The target is the bifunctional protein PyrR from Betaproteobacteria, a member of a family that regulates pyrimidine biosynthesis. The binder is a nanobody, with binding loops CDR1, CDR2 and CDR3.

Target sequence: MNLPNAENLIESLKNKINEMIDENTVLIGVQRGGELILQKILPSLGSAVATGSIDTSFYRDDFSSRGLKIKNKPSKIDTEINGKHIILIDDVFSSGRTVRAAMNEIFDYGRPDKITLAVLIDRNEQELPISPQICIEKISLSKNQHLELVLDENKKFTFQLKESHV

Starting nanobody: DVQLVESGGGSVQAGGSLRLSCAASGRTFDLLVMAWFRQAPGKEREFVVAINLVSGSGSYADSVKGRFTISVDNAKDTVYLQMNSLKPEDTAVYYCAALEDFEVNEEYIKYWGLGTQVTVSS

Computed backbone of the complex, before any changes:
């Protein structure tokens, strides 16, 4: 079972995001994987792009299999959102529930003109009418499998496949 | 936990150079940023430079831009601070810091080294 090369997928995602950013763009990473991706690519996109991060730990697709031990920090959006184009970045898209929660939180801060969802991997398991506008690769996995983007000991991105007991 | 050990401090004439090192050991997987702060006698500790361990990108205080360069060897969990064109005003104890977050806020810094003295003579 071969998982895709995470570094290659991140490079591809960076290139697609770079094609669409302008002065009205705000990049928001979904904690954890989306924030890590954002921080990796940000120097290539220029330091002028506004950024933020969102904690959706209670709405994660793997919440019931992982319990409550999640090391996330509070959401942080310190920039104006009204009238902006939000590019919402995440690592793996599954049911759409995590993304819906992230979008709800964005609207608590203001009224963006547009939200673009960009992910590395789409598992094609949507349970909501939500799909990524940007997806680098589609992968089919079993319902008890959870794919997570992590950093190795050399700070290189890899995917880790975990199985739940249910 | 994480231990930070600084080295490379010392005395140098104005215009000279020094290279500081900070080696991290222990549970370093969660570290995302490493930074240098300094404290001169009678002054508050101040930010000098930080490096994002994921991107390799550094950010510098205005007072050291163009003279100081930060780098990292993630395989060794070690950051380096090359200090060139040193001035007497750079005299301070230099502290290594590490964070499990990308925002460098002294209030949220989780790990500090013991510091290394840098003295610059005129």
């Amino acid at each position: 079972m071969n998982l895709p090369n995470a570094e290659n997928l991140i490079e591809s995602l960076k290139n697609k995001i770079n094609e669409m950013i302008d002065e009205n763009t705000v990049l928001i990473g979904v904690q954890r994987g989306g924030e890590l991706i954002l921080q990796k690519i940000l120097p290539s996109l220029g330091s002028a792009v506004a950024t933020g991060s969102i904690d959706t730990s209670f709405y994660r697709d793997d919440f019931s299999s992982r319990g409550l031990k999640i090391k996330n920090k509070p959401s942080k959006i310190d920039t104006e959102i009204n009238g902006k184009h939000i590019i919402l970045i995440d690592d793996v898209f599954s049911s759409g529930r995590t993304v819906r929660a992230a979008m709800n939180e964005i609207f608590d801060y203001g009224r963006p003109d547009k939200i673009t969802l960009a992910v590395l991997i789409d598992r094609n398991e949507q349970e909501l009418p939500i799909s990524p506008q940007i997806c680098i690769e589609k992968i089919s996995l079993s319902k008890n499998q959870h794919l997570e983007l992590v950093l190795d000991e050399n700070k290189k991105f890899t995917f880790q496949l975990k199985e739940s007991h249910v | 936990d994480v231990q930070l050990v600084e080295s490379g401090g010392g005395s140098v004439q104005a215009g000279g150079s020094l290279r500081l090192s900070c080696a991290a050991s222990g549970r370093t997987f969660d570290l995302l940023v490493m930074a240098w702060f300094r404290q001169a006698p009678g002054k508050e500790r101040e930010f000098v430079v930080a490096i994002n361990l994921v991107s390799g990108s550094g950010s510098y205080a205005d007072s050291v831009k163009g003279r100081f360069t930060i780098s990292v060897d993630n395989a060794k969990d070690t950051v380096y601070l090359q200090m060139n064109s040193l001035k007497p005003e750079d005299t301070a104890v230099y502290y290594c810091a590490a964070l499990e977050d990308f925002e460098v806020n002294e209030e949220y810094i989780k790990y500090w080294g013991l510091g290394t003295q840098v003295t610059v003579s005129s």

The site on PyrR spans a helical stretch from Arg32 to Pro43, a loop around Lys73 and Lys76, and the strands and turn from Leu151 to Phe157. Numbering runs sequentially along each chain, without an antibody scheme. Every structure and outcome here is a computed prediction, not a laboratory measurement.

## Design 1

Problem: Is the interaction with the target likely to be reinforced by S57G/F102Y?

Solution: No, it is predicted to be severely undermined. In the starting nanobody, Ser57 in CDR2 rests against the target's Pro43, and Phe102 in CDR3 lies across its Glu35, Leu36 and Gln39. Glycine removes one side chain and tyrosine adds a hydroxyl to the other. The variant cannot be placed reliably, and either replacement could be responsible.

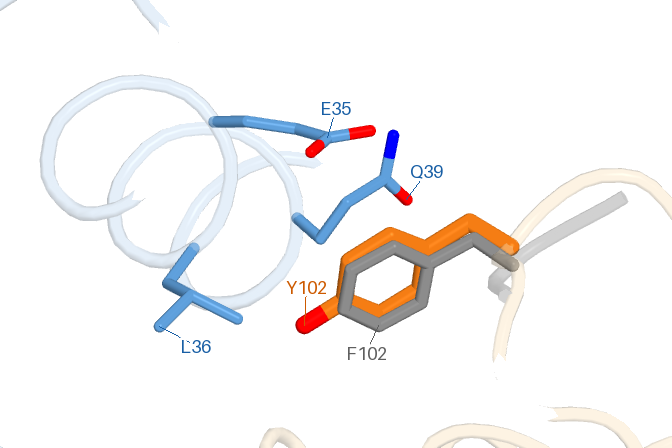
F102Y beside the target's Glu35, Leu36 and Gln39, with the old side chain gray, the new one orange and target residues blue. These views use one predicted model apiece and draw its polar contacts as dashes; the description keeps to bonds found in a majority of the models.

## Design 2

Problem: Assess whether L31I damages predicted binding to the target.

Solution: It doesn't; predicted binding is stable. Position 31 in CDR1 makes a backbone hydrogen bond to the target's Lys155, which leucine and isoleucine supply equally. The starting nanobody remains the best design so far.

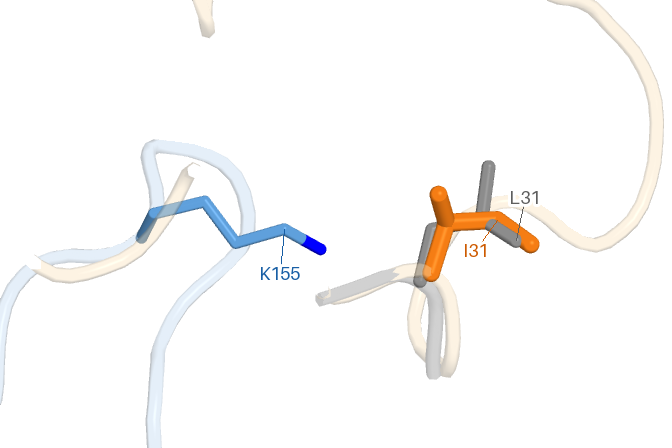
L31I next to the target's Lys155.

## Design 3

Problem: Is the F29E/L31Y/L32M/F102N variant worth synthesizing if my goal is tighter predicted binding?

Solution: No, it is predicted to bind far worse. No dependable complex emerges, so the cause is uncertain. Glutamate brings negative charge to where Phe29 lay against the target's Glu153, while asparagine removes the ring that covered its Leu36. The two other CDR1 replacements may also contribute.

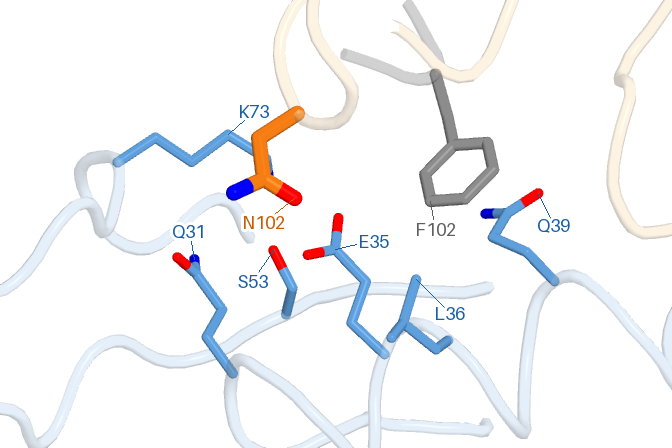
F102N, overlaid on the earlier design's pose, near target residues including Glu35, Leu36 and Gln39.

## Design 4

Problem: Does F29S make this binder a better binder?

Solution: No, it is predicted to be about the same. Serine gives up the ring's packing against the target's Glu153 but retains the backbone hydrogen bond to its Lys155. The ring therefore seems dispensable, though serine is not adopted.

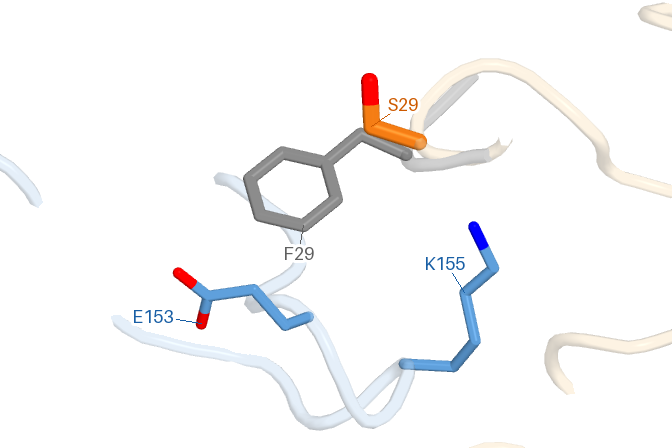
F29S with the target's Glu153 and Lys155.

## Design 5

Problem: Is the interaction with the target likely to be reinforced by F29I?

Solution: Yes, it is predicted to be reinforced. Isoleucine preserves the backbone bond to the target's Lys155 and the contact with Glu153, and also reaches Asp152. Its branched shape may fit this turn better than a flat ring does. This variant becomes the best design so far.

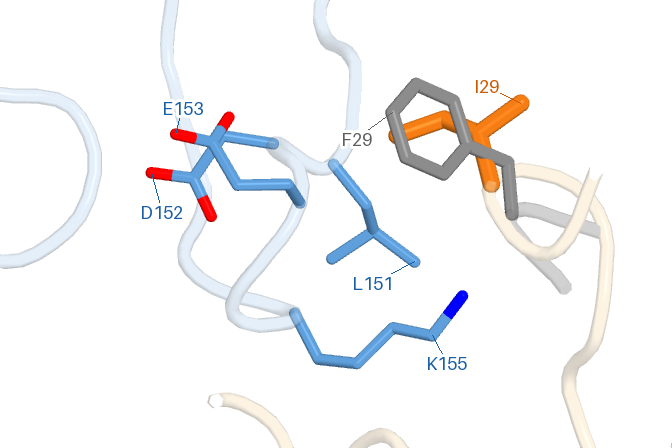
F29I beside the target's Leu151, Asp152, Glu153 and Lys155.

## Design 6

Problem: Assess whether L31F/L32R/S55F/E100S damages predicted binding to the target.

Solution: It does; predicted binding suffers badly, and the nanobody has no reliable placement. Its Leu32 and Glu100 both sat at the edge of the target's Arg32, so adding a positive charge and removing a negative one could be unfavorable. A ring replacing Ser55 might also crowd the target's Lys40 and Pro43. These possibilities cannot be separated.

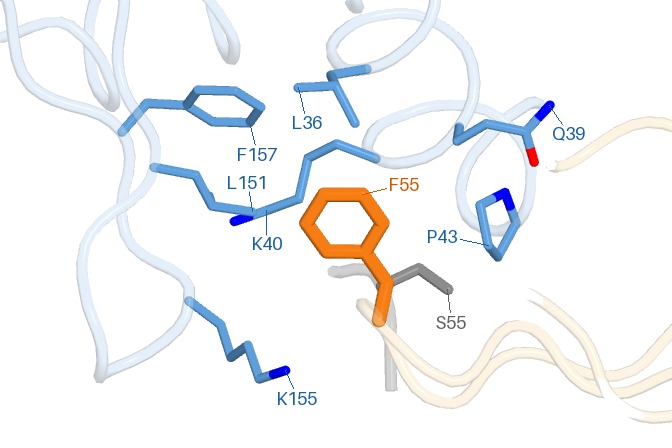
S55F among target residues including Gln39, Lys40 and Pro43.

## Design 7

Problem: Is the S55G/D101V variant worth synthesizing if my goal is tighter predicted binding?

Solution: Yes, likely worth it, as predicted binding improves. The binder's Asp101 formed a salt bridge with the target's Lys73 but also sat close to the like-charged Glu35. Valine sheds both charge interactions and still packs against Lys73. Gly55 only grazes the target's Lys40 and Pro43, where serine made fuller contact, and the binder's Glu103 now leans on the target's Lys76.

Relief of repulsion is a plausible explanation, although neither replacement is tested alone. Both are carried forward.

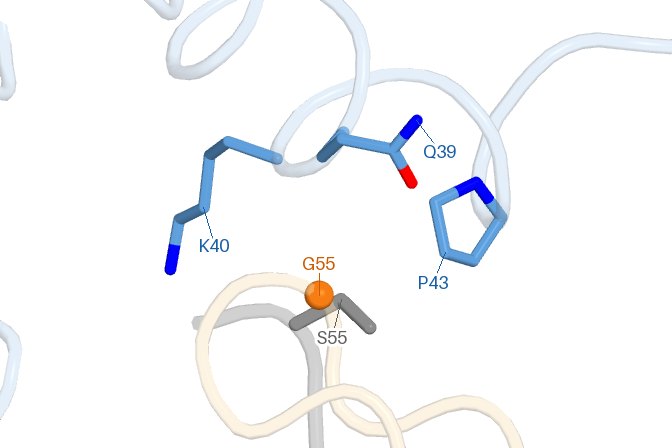
S55G near the target's Gln39, Lys40 and Pro43.

## Design 8

Problem: Does S57T make this binder a better binder?

Solution: No, the prediction is essentially no different. Threonine sits against the target's Pro43 as serine did, and its extra methyl group finds no new partner. Ser57 stays.

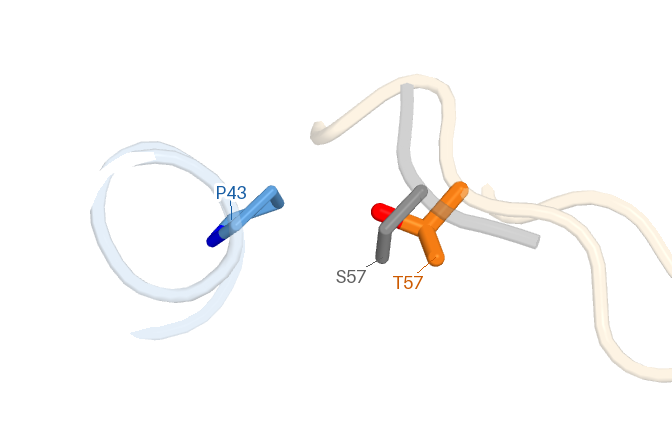
S57T against the target's Pro43.

## Design 9

Problem: Is the interaction with the target likely to be reinforced by I29T?

Solution: No, it is expected to stay much as it is. Threonine, branched like isoleucine but polar, keeps the backbone bond to the target's Lys155 while its packing shifts from Asp152 to Glu153. The binder's Val54 also picks up the target's Gln39. Position 29 apparently need not be hydrophobic, but Ile29 is retained.

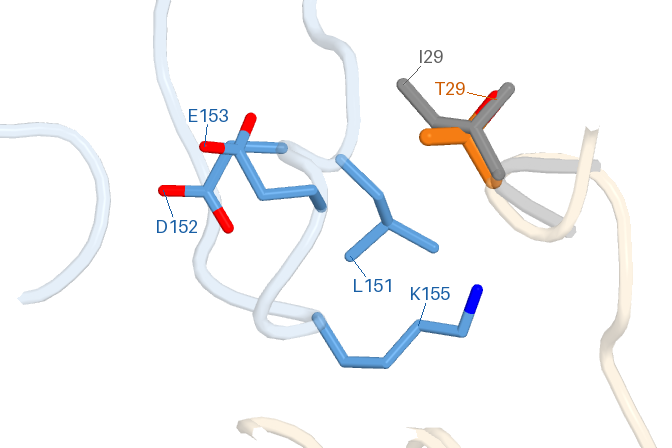
I29T beside the target's Leu151, Asp152, Glu153 and Lys155.

## Design 10

Problem: Assess whether F102P damages predicted binding to the target.

Solution: It does; predicted binding suffers greatly. Proline touches the target's Glu35 and Lys73 but loses Leu36 and Gln39, and new packing between the binder's Leu32 and the target's Leu36 does not compensate. This lone replacement suggests that the phenyl ring's coverage of the helix matters, though proline may also distort CDR3.

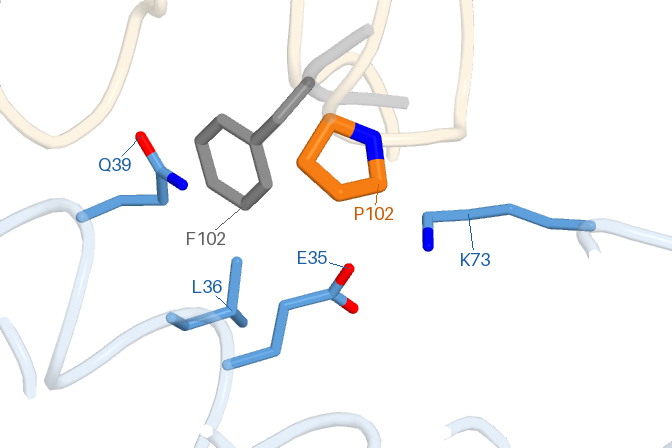
F102P with the target's Glu35, Leu36, Gln39 and Lys73.

## Design 11

Problem: Is the L31Y/L32Y variant worth synthesizing if my goal is tighter predicted binding?

Solution: No, it is expected to bind worse. The binder's Leu32 only brushed the target's Arg32, Leu36 and Leu151, whereas Tyr32 packs against them all and hydrogen bonds to Arg32. Tyr31 keeps its backbone bond to the target's Lys155, and Val54 gains contact with the target's Gln39. However, Ile29 loses its own backbone bond to Lys155. The added bulk may push CDR1 out of position, costing more than the new contacts return.

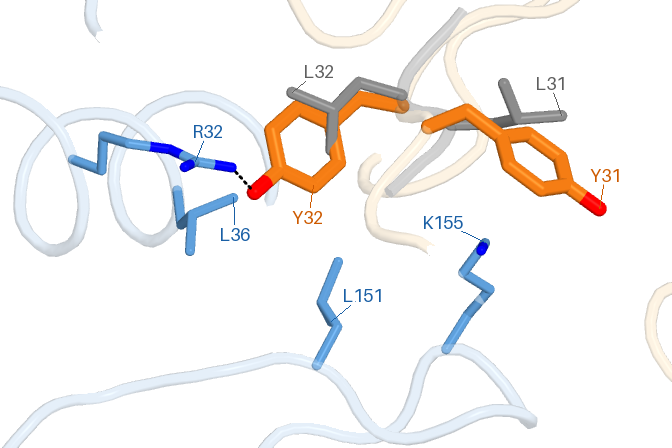
L31Y/L32Y with the target's Arg32, Leu36, Leu151 and Lys155.

## Design 12

Problem: Does I29N/D30N/L31I/L32V make this binder a better binder?

Solution: Yes, it is predicted to. Asn29 packs against the target's Asp152 and Glu153, and both it and Ile31 keep their backbone bonds to Lys155. Where Asp30 merely skimmed Lys155, Asn30 makes a backbone hydrogen bond to the target's Arg32. Val32 stays in light contact, like the leucine before it, and Val54 adds packing against the target's Gln39.

CDR1 may be better seated, but no single replacement can take the credit, and L31I alone was neutral earlier. All four enter the best design so far.

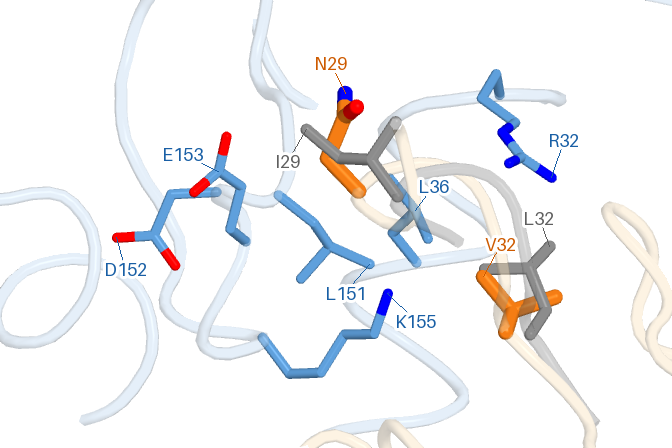
I29N and L32V near target residues including Arg32, Leu36, Asp152, Glu153 and Lys155.

## Design 13

Problem: Is the interaction with the target likely to be reinforced by N52H/F102Y?

Solution: No, it is predicted to be undermined by a wide margin, with no trustworthy pose. The binder's Asn52 hydrogen bonded to the target's Gln39, and Phe102 packed against that same residue, so both replacements may disturb one patch. Tyrosine at 102 again accompanies a large drop, which is suggestive, but again it is not the only change.

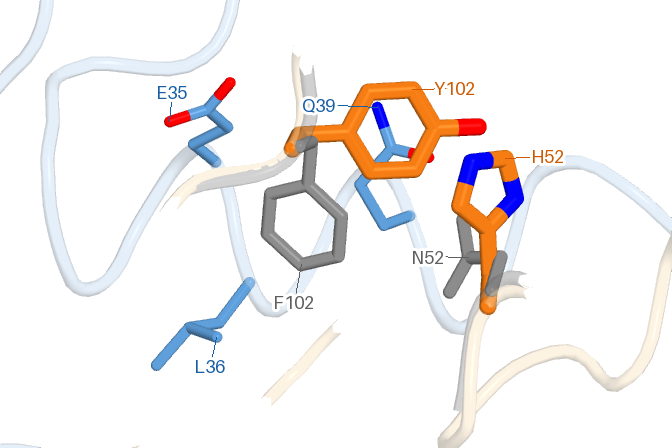
N52H/F102Y, overlaid on the earlier design's pose, with the target's Glu35, Leu36 and Gln39.

## Design 14

Problem: Assess whether V54T/E100T/F102H/E103P damages predicted binding to the target.

Solution: It does; binding is expected to suffer heavily. Threonine adds polarity where Val54 met the target's Gln39, Lys40 and Phe157, and histidine does likewise in place of Phe102. Proline removes Glu103's salt bridge with the target's Lys76, while Glu100 had a backbone bond to its Arg32. Without a credible modelled complex, the loss cannot be apportioned.

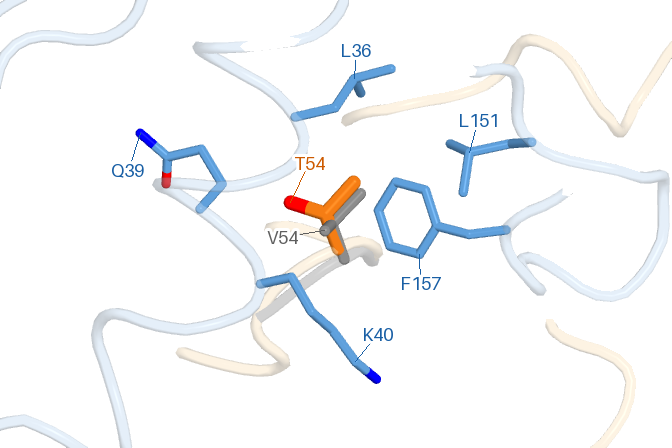
V54T, overlaid on the earlier design's pose, near target residues including Gln39, Lys40 and Phe157.

## Design 15

Problem: Is the V32W variant worth synthesizing if my goal is tighter predicted binding?

Solution: No, it is predicted to bind worse. Tryptophan presses against the target's Arg32 and Leu36, which valine hardly reached. Meanwhile the binder's Asn29 and Asn30 lose their backbone bonds to the target's Lys155 and Arg32, respectively. This echoes Design 11, now with a single replacement: a large ring here seems to gain packing by displacing CDR1.

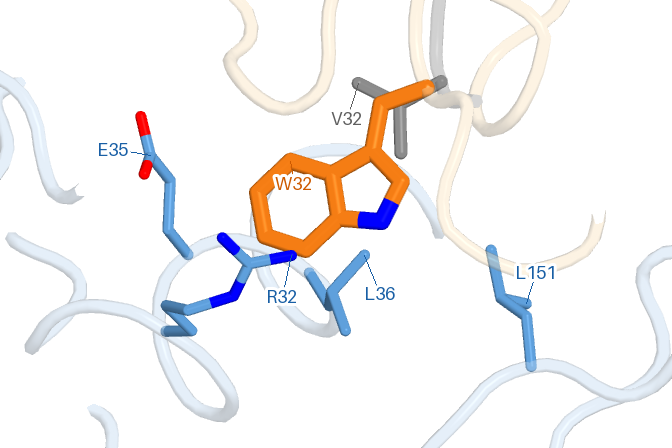
V32W with the target's Arg32, Glu35, Leu36 and Leu151.

## Design 16

Problem: Does I31V/L53I/V101I/F102L make this binder a better binder?

Solution: No, it is predicted to be a far worse one, with no convincing placement, even though every replacement is hydrophobic for hydrophobic. The binder's Leu53 and Val101 made only glancing contact, and Ile31 bonded through its backbone. That leaves the loss of Phe102's ring from the target's helix as the leading suspect, though it is not isolated here.

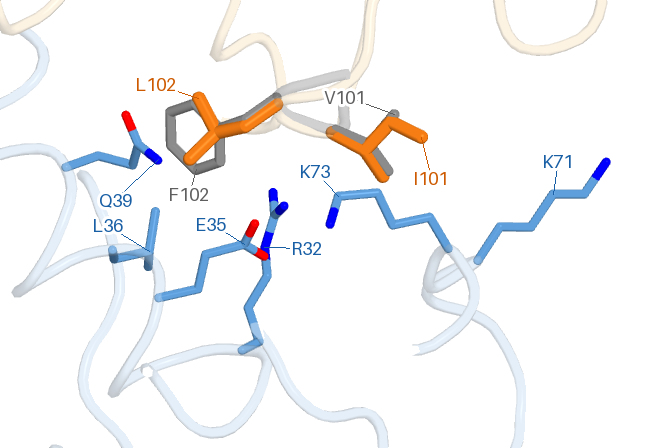
V101I and F102L, overlaid on the earlier design's pose, near target residues including Glu35, Leu36, Gln39 and Lys73.

## The overall best design

Design 12 is the best overall, carrying F29N/D30N/L31I/L32V/S55G/D101V relative to the start. It is predicted to bind far better than the starting nanobody, with a confidently modelled interface.

Final sequence: DVQLVESGGGSVQAGGSLRLSCAASGRTNNIVVMAWFRQAPGKEREFVVAINLVGGSGSYADSVKGRFTISVDNAKDTVYLQMNSLKPEDTAVYYCAALEVFEVNEEYIKYWGLGTQVTVSS

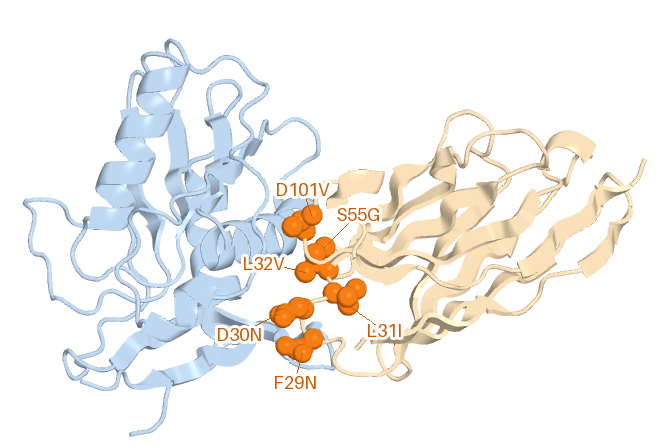
The whole final complex, with the target pale blue, the binder pale orange and side chains that differ from the start as orange spheres.

## What this target wants from a binder

The predictions favor phenylalanine at binder position 102, lying across the target's Glu35, Leu36 and Gln39. Every design that replaces it fares far worse, although only proline is tested alone.

They also favor a CDR1 held by backbone hydrogen bonds, from Thr28, Asn29 and Ile31 to the target's Lys155 and from Asn30 to its Arg32. Position 29 accepts varied side chains, with isoleucine, threonine and asparagine all appearing in good designs. Position 32 suits a modest aliphatic residue such as valine or leucine.

Around this core, the best design keeps the polar Asn52 bonded to the target's Gln39, the hydrophobic Val54 against its Gln39, Lys40 and Phe157, Glu100's backbone bonded to its Arg32, and the acidic Glu103 paired with its Lys76. None of these is changed alone, so their individual worth is uncertain. An uncharged valine at 101, which may avoid repulsion from the target's Glu35, is favored in combination with glycine at 55.

The predictions argue against replacing Phe102, against large rings at binder position 32, and against gaining packing at the expense of CDR1's backbone bonds.